Interviewer: The target is a DUF982 domain-containing protein: MPINQLLKGCERTPEEIELLNKAFDNALHLLGVLDRDDPLCRMVARDVIDICAAGTNDPRKIAKIAVERMGLR

The starting antibody Fv, numbered sequentially along each chain, is: VH: QVQLVQSGAEVKKPGASVKVSCKASGYTLTRHGINWMRQAPGQGLEWMGWISPRADLTTYADKFQGRVTFTLDTSISTAYMELSRLRSDDTAVYYCARTSTSTGLALAYWGQGTLVTVSS VL: DVVMTQSPLSLPVTLGQPASISCRSSQSLLKSGGYSLLHWYLQKPGQSPQLLIYLVSNRFSGVPDRFSGSGSGTDFTLKISRVEAEDVGVYYCMQHLQGPRTFGQGTKLEIK

This is the structural model for those sequences.
Amino acid sequence: MPINQLLKGCERTPEEIELLNKAFDNALHLLGVLDRDDPLCRMVARDVIDICAAGTNDPRKIAKIAVERMGLR
Amino acid sequence: QVQLVQSGAEVKKPGASVKVSCKASGYTLTRHGINWMRQAPGQGLEWMGWISPRADLTTYADKFQGRVTFTLDTSISTAYMELSRLRSDDTAVYYCARTSTSTGLALAYWGQGTLVTVSS
Amino acid sequence: DVVMTQSPLSLPVTLGQPASISCRSSQSLLKSGGYSLLHWYLQKPGQSPQLLIYLVSNRFSGVPDRFSGSGSGTDFTLKISRVEAEDVGVYYCMQHLQGPRTFGQGTKLEIK
């Protein structure tokens, strides 16, 4: 899971990790990603983490913002 | 083989609307997003916006916000772009293009283009 | 909007010789995760654009290996090692780090 890889060595609660993974999965669904090993997945995972850190806690809203940050706004 | 086939050329008067179709074949329409671009005669390319694979999200470049609408009809594998309140500087070739996630959302496959001419 | 500036705008080339096209962005195209969101397209005469190079340096399927891309940050280059007649057309770079997606003005490659 790209979220878990990017957070290695960071202190996050299980609840925070679950939120981030849900937002990430929602973003990949919006983009139509089938292969989680492609470079798009790492870009989206970083954006999801950063958007959540900036104070957005709704996984659907996080996902929409992450998709828009791929130049789709 | 992936193919995007667009509707034919159109001539419109100022103030009218145009709806361009983009029929997808060789893949499932709902698996990849569709971007719309235009190219005025002798000019470069301009991005108009994007509709997500399942039409859950639609984004429009600010320049076109309020005048353009993207839709999908999945039953006939067709995407649509409708541009309203046309003016002469909307004369252009309009393109649909499918993104590819494995290329980081590059515009991997393009339709053949639809010339829309707006004249009084 | 991110402005993409190409040079030269007109590029006459002798068959078999190299060609080089520059693309500069008004801001860095580096995305978190180490990728630059910059792609190259070719529009052959009378045709729609086609993808050549994605994410700076990766050739799309079916693109000959005489095409290569390089660059980072704000400066990017497309190279053709030996120009062939089928390479004639207008080359565009495109960014999508920020919306709207924006293209360079195009570089018209011609055989002289």

Designer: All structures and binding changes here are computed by a model, not measured.

Interviewer: What do light-chain p.Tyr35Asn and p.Gly99Ala do in the first round?

Designer: Computed binding goes down sharply against the starting design, our reference. Tyr35 in CDR-L1 rests against target Pro39 and Met43, while Gly99 grazes target Gly71 and Arg73. The variant has no reliable placement, perhaps because asparagine cannot cover that nonpolar patch, though either mutation could contribute.

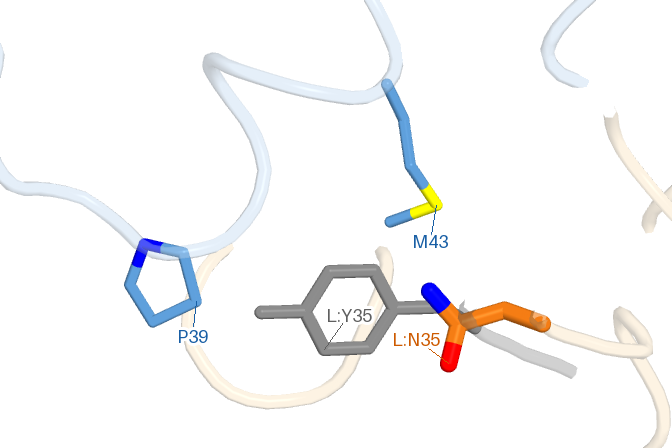
Light-chain p.Tyr35Asn, old side chain gray and new orange, beside target Pro39 and Met43 in blue. The close-ups each come from a single predicted structure, whose polar contacts are dashed; only those that persist from model to model count as bonds in the text.

Interviewer: What about heavy-chain p.Thr101Arg and p.Leu105Val in CDR-H3?

Designer: The pair ranks far lower. Thr101 meets target Val33 and Leu40, and Leu105 meets target Leu31, Leu40 and Met70. The new contacts are uncertain, but arginine may crowd this hydrophobic surface, and valine may fall short of it.

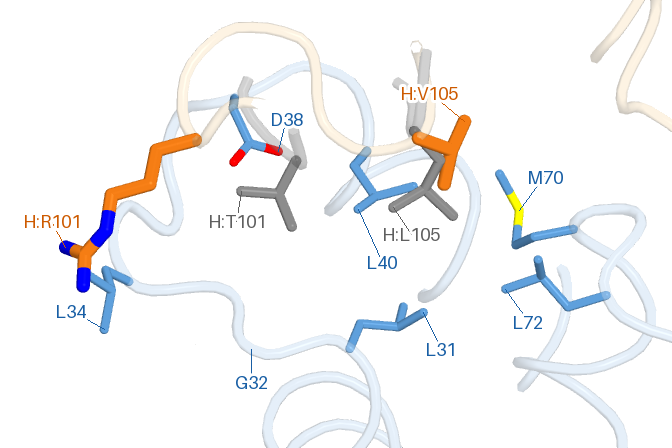
Heavy-chain p.Thr101Arg and p.Leu105Val, overlaid on the reference pose, with target Leu31, Leu40 and Met70.

Interviewer: And heavy-chain p.Arg54Val with light-chain p.Gln98Asn?

Designer: Computed binding is about unchanged, so the reference stays. Heavy-chain position 54 trades a hydrogen bond with target His29 for packing against Leu30, while light-chain position 98 moves its faint contact from target Gly71 to Glu68 and Arg69. The antibody shifts, gaining hydrogen bonds to target Arg73 but losing some heavy-chain packing, which may even out.

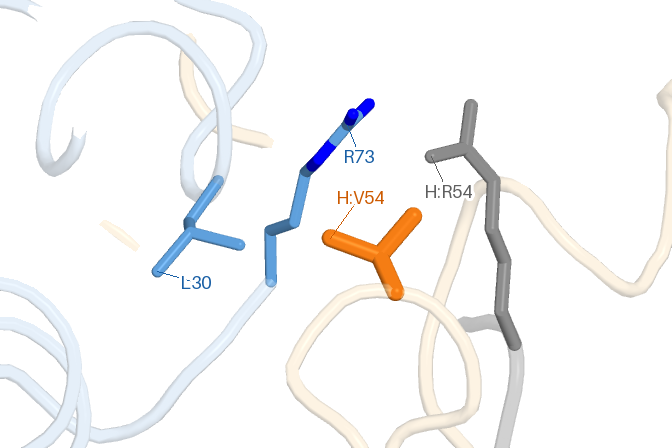
Heavy-chain p.Arg54Val with target Leu30 and Arg73, the old binder overlaid on the new pose.

Interviewer: How do heavy-chain p.Pro53Leu and p.Ser102Gly fare?

Designer: They are predicted to destabilize the complex greatly. Pro53 lies against target Leu31, and Ser102 skims target Asp38 and Pro39. The model cannot place this variant with confidence. Losing the rigid proline might reshape CDR-H2, but this round cannot separate the mutations.

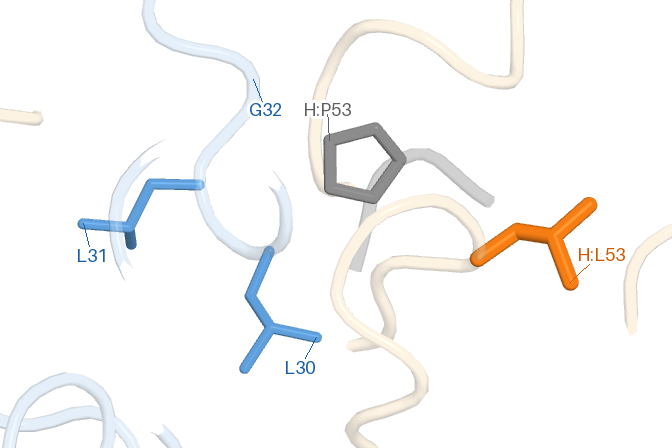
Heavy-chain p.Pro53Leu, overlaid on the reference pose, with target Leu30, Leu31 and Gly32.

Interviewer: What does light-chain p.Leu37Arg do alone?

Designer: The antibody is far less likely to bind, by the model. Leu37 in CDR-L1 contacts target Met43, and with arginine no dependable arrangement emerges. A long, charged side chain probably fits poorly against that nonpolar methionine.

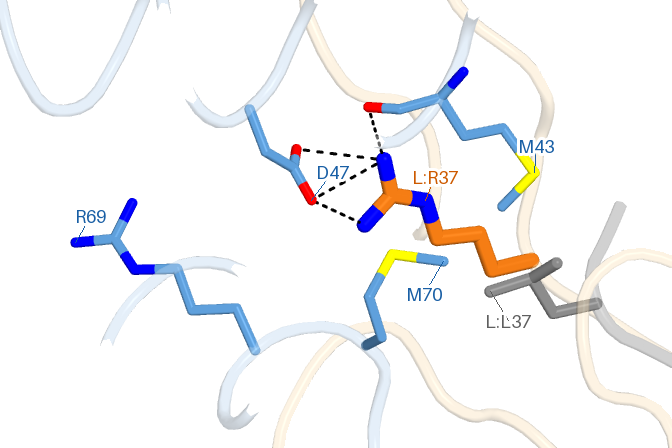
Light-chain p.Leu37Arg with target Met43, Asp47, Arg69 and Met70.

Interviewer: And light-chain p.Gln98Phe in CDR-L3?

Designer: It ranks far lower. Gln98 only brushes target Gly71, and the variant's placement is uncertain, so the contacts do not explain the drop. There may be no room for a rigid ring.

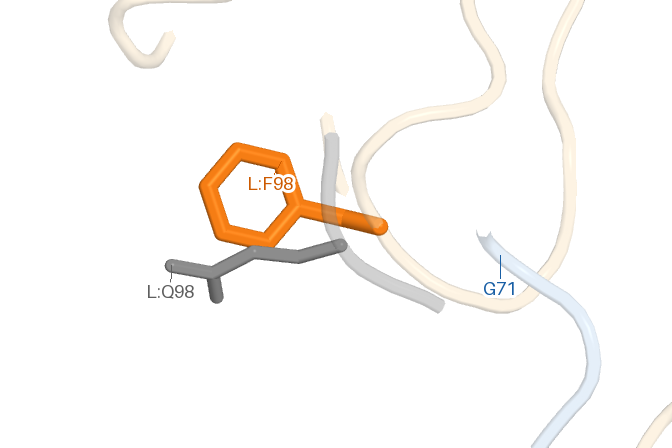
Light-chain p.Gln98Phe with target Gly71.

Interviewer: What happens with heavy-chain p.Asn35His and light-chain p.Leu55Val?

Designer: Computed binding falls steeply. Heavy-chain Asn35 just reaches target Leu72, while light-chain Leu55 covers target Pro39 and Met43. Without a trustworthy new structure, crowding by histidine and lost reach with valine both remain possible.

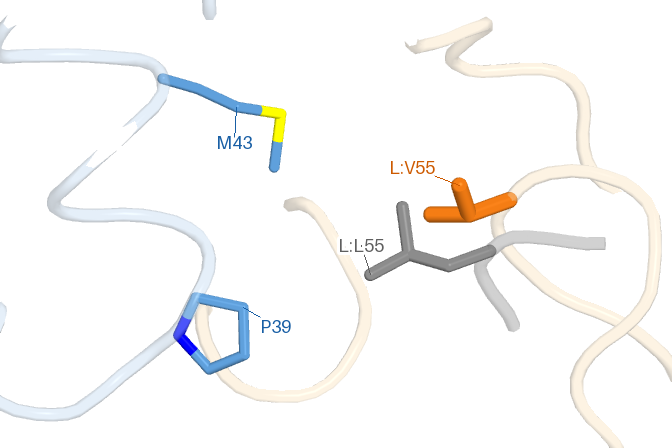
Light-chain p.Leu55Val with target Pro39 and Met43.

Interviewer: How about light-chain p.Tyr35Lys and p.His96Asn?

Designer: Together they are predicted to destabilize the complex severely. Lysine removes the ring lying over target Pro39 and Met43. His96 hydrogen-bonds to the target backbone at Met70 and Gly71, and the shorter asparagine might miss Met70. The new geometry is unresolved, as is each mutation's share.

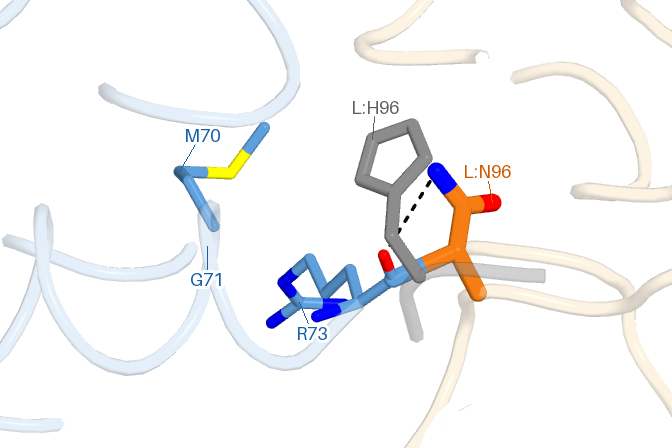
Light-chain p.His96Asn with target Met70, Gly71 and Arg73.

Interviewer: What comes of heavy-chain p.Arg54Pro?

Designer: It ranks lower. Proline cannot keep arginine's hydrogen bond to target His29, and no clear binding mode appears. Since valine is tolerated here alongside another mutation, proline's constraint on the CDR-H2 backbone may matter more than the lost bond.

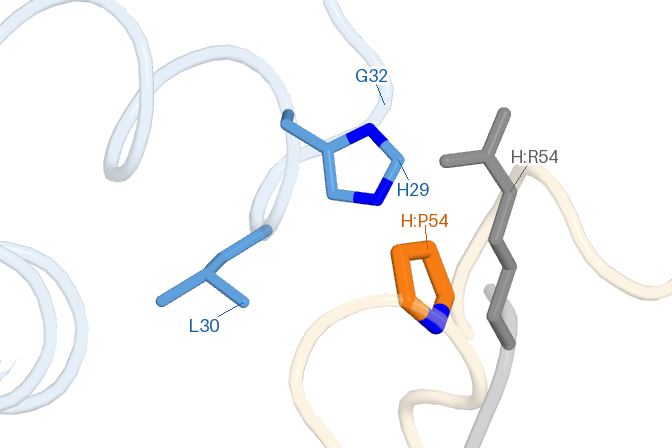
Heavy-chain p.Arg54Pro with target His29, Leu30 and Gly32.

Interviewer: And light-chain p.Leu37Ile with p.Leu97Lys?

Designer: Computed binding goes down. Ile37 still meets target Met43, and Lys97 keeps a faint contact with target Arg69 while losing one with Gly71. These small differences explain little, though altered branching or a positive charge near Arg69 could be costly.

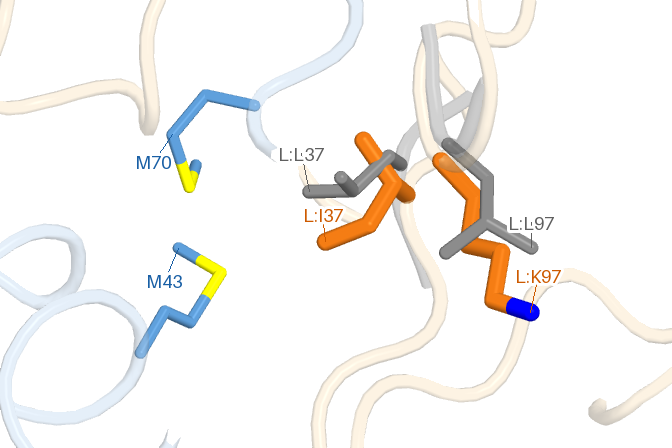
Light-chain p.Leu37Ile and p.Leu97Lys with target Met43 and Met70.

Interviewer: What about heavy-chain p.Thr59Arg with light-chain p.Leu97Ile?

Designer: This pair ranks higher and becomes the reference. Arg59 gives up threonine's hydrogen bond to the target Leu72 backbone but forms a salt bridge with target Glu68, still lying against Leu72 and Arg73. Ile97 only grazes target Arg69. The charge pairing may help, but neither mutation is tested alone.

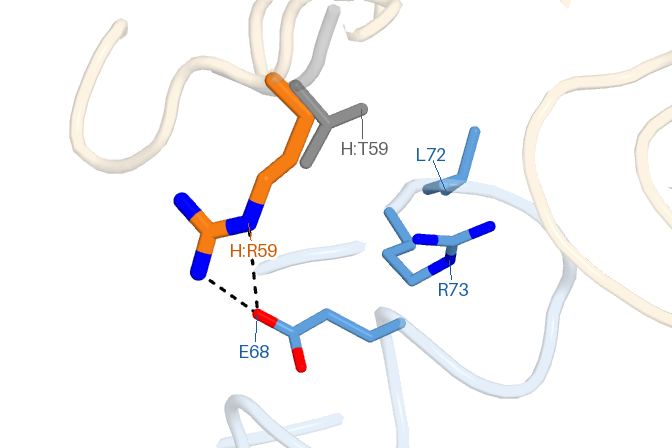
Heavy-chain p.Thr59Arg with target Glu68, Leu72 and Arg73.

Interviewer: How does light-chain p.Pro100Glu compare with that?

Designer: By the model, it is much less likely to bind. Pro100 has only a glancing contact with target Arg73, and the variant finds no convincing fit. Glutamate could in principle pair with arginine, so I suspect proline matters for the shape of CDR-L3.

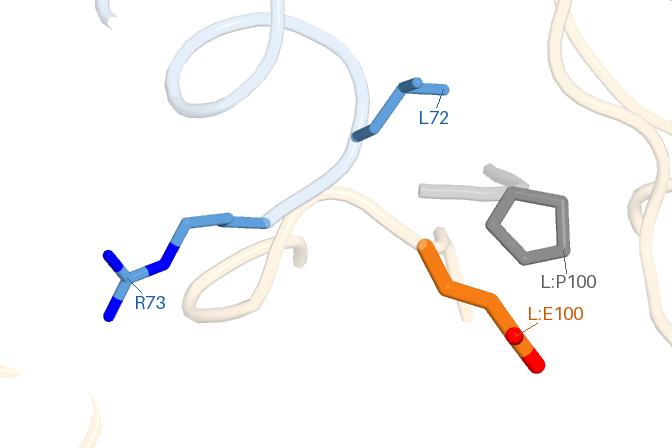
Light-chain p.Pro100Glu with target Leu72 and Arg73.

Interviewer: And light-chain p.Lys31Tyr with p.His96Asn?

Designer: They rank far lower. Lys31 lies along target Met43, forms a salt bridge with Asp47 and hydrogen-bonds to the Arg69 backbone. Tyrosine lacks that charge, and replacing His96 again risks the bond to target Met70. Either could explain why the model settles on no arrangement.

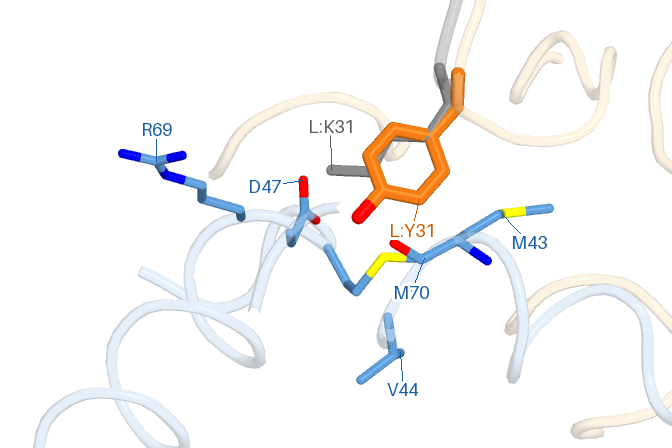
Light-chain p.Lys31Tyr, overlaid on the reference pose, with target Met43, Asp47 and Arg69.

Interviewer: What does heavy-chain p.Thr101Val do?

Designer: It is predicted to destabilize the complex. Both side chains meet target Val33 and Leu40, so the contacts give no reason. Valine has a methyl in place of threonine's hydroxyl, which suggests that polarity is useful here.

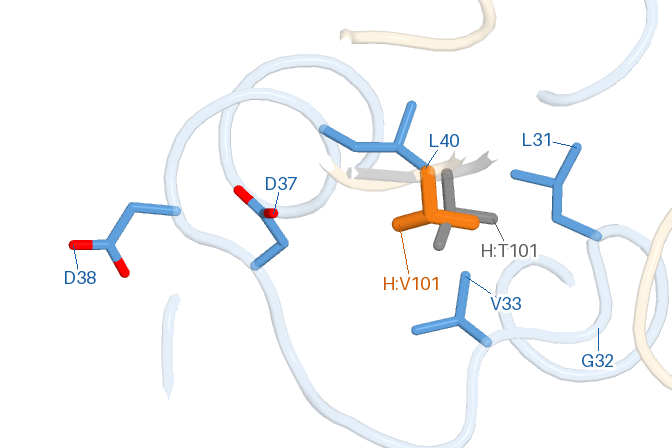
Heavy-chain p.Thr101Val with target Val33, Asp38 and Leu40.

Interviewer: How about heavy-chain p.Leu57Asp and p.Leu105Ile?

Designer: Computed binding drops a long way. Leu57 sits against target Leu30, Lys64 and Val67, and Leu105 against target Leu40 and Met70. The variant's contacts are uncertain. Burying aspartate is probably costly, and isoleucine's branching may also fit poorly.

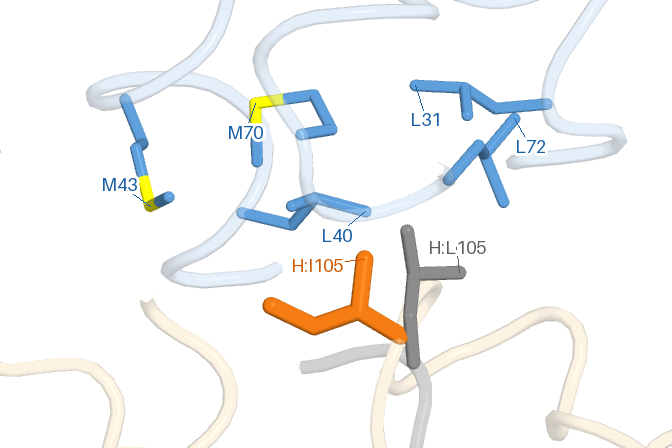
Heavy-chain p.Leu105Ile with target Leu31, Leu40, Met70 and Leu72.

Interviewer: And heavy-chain p.Ser102Gly by itself?

Designer: It is predicted to stabilize the complex and joins the reference. Serine only skims target Asp38, whereas glycine makes a backbone hydrogen bond to it, perhaps because the loop bends more freely. Heavy-chain Trp47 gains packing with target Arg73, and light-chain Leu55 with target Pro39, although heavy-chain Thr101 leaves target Val33 and Leu40. This points to heavy-chain p.Pro53Leu as the likelier problem in the earlier pairing.

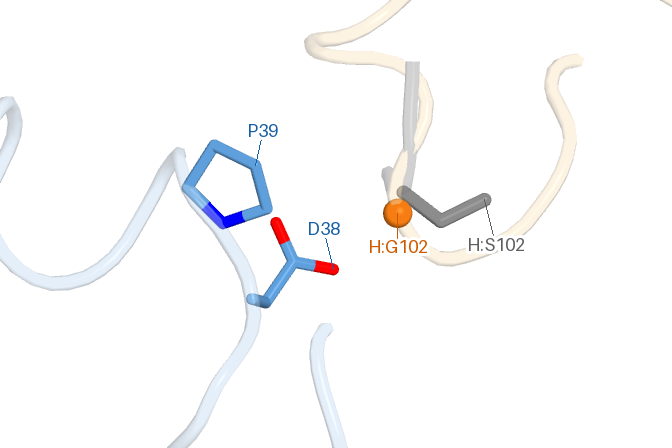
Heavy-chain p.Ser102Gly with target Asp38 and Pro39.

Interviewer: What happens with heavy-chain p.Arg59Thr and p.Ser100Gly?

Designer: Computed binding goes up, and both are kept. Thr59 loses the salt bridge to target Glu68 and regains its hydrogen bond to the Leu72 backbone. Position 100 has no consistent target contact before or after, so any effect may come through CDR-H3 shape. The credit cannot be divided.

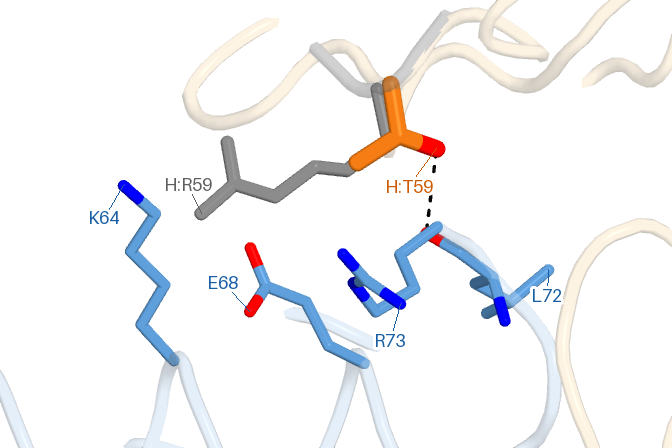
Heavy-chain p.Arg59Thr with target Glu68, Leu72 and Arg73.

Interviewer: And heavy-chain p.Arg31Thr in CDR-H1?

Designer: It ranks about level, leaving the reference in place. Arginine brushes target Gly32 and Leu34, and threonine only Gly32, so this position seems to contribute little.

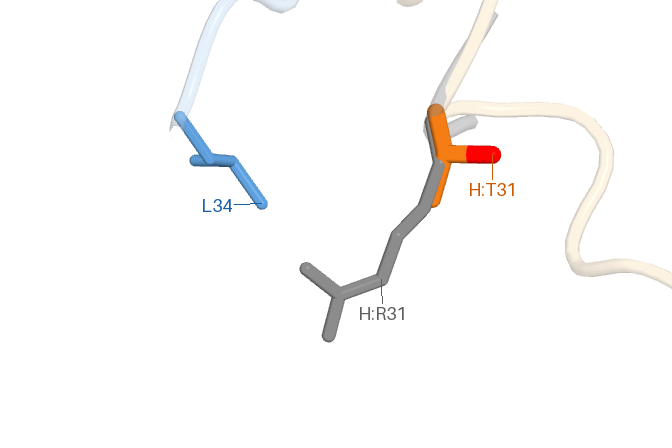
Heavy-chain p.Arg31Thr with target Leu34.

Interviewer: Which design ranks highest overall?

Designer: The one carrying heavy-chain p.Ser100Gly and p.Ser102Gly with light-chain p.Leu97Ile. It ranks far higher than the start, and its interface is confidently predicted.

Its sequence is: VH: QVQLVQSGAEVKKPGASVKVSCKASGYTLTRHGINWMRQAPGQGLEWMGWISPRADLTTYADKFQGRVTFTLDTSISTAYMELSRLRSDDTAVYYCARTGTGTGLALAYWGQGTLVTVSS VL: DVVMTQSPLSLPVTLGQPASISCRSSQSLLKSGGYSLLHWYLQKPGQSPQLLIYLVSNRFSGVPDRFSGSGSGTDFTLKISRVEAEDVGVYYCMQHIQGPRTFGQGTKLEIK

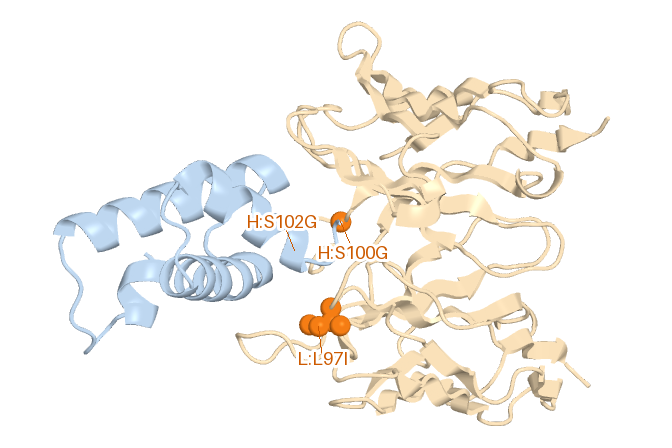
The whole final complex, target pale blue and binder pale orange, with side chains that differ from the start as orange spheres.

Interviewer: What does this target want from a binder?

Designer: The predictions favor hydrophobic cover on two patches. Light-chain Tyr35, Leu37 and Leu55 supply a ring and leucines around target Pro39 and Met43. Heavy-chain Trp47, Trp50, Pro53, Leu57 and Leu105 together cover target Leu31, Leu40, Val67, Met70 and Leu72.

Around these, they favor well-placed polar groups: positive light-chain Lys31 for target Asp47, light-chain His96 for the target backbone at Met70 and Gly71, and threonine or arginine at heavy-chain position 59. Glycine suits heavy-chain position 102, where the backbone reaches target Asp38, and possibly position 100.

They disfavor arginine at light-chain position 37, phenylalanine at 98 and glutamate at 100, along with proline at heavy-chain position 54 and valine at 101. The paired mutations also suggest, less firmly, avoiding shorter or charged side chains over either hydrophobic patch.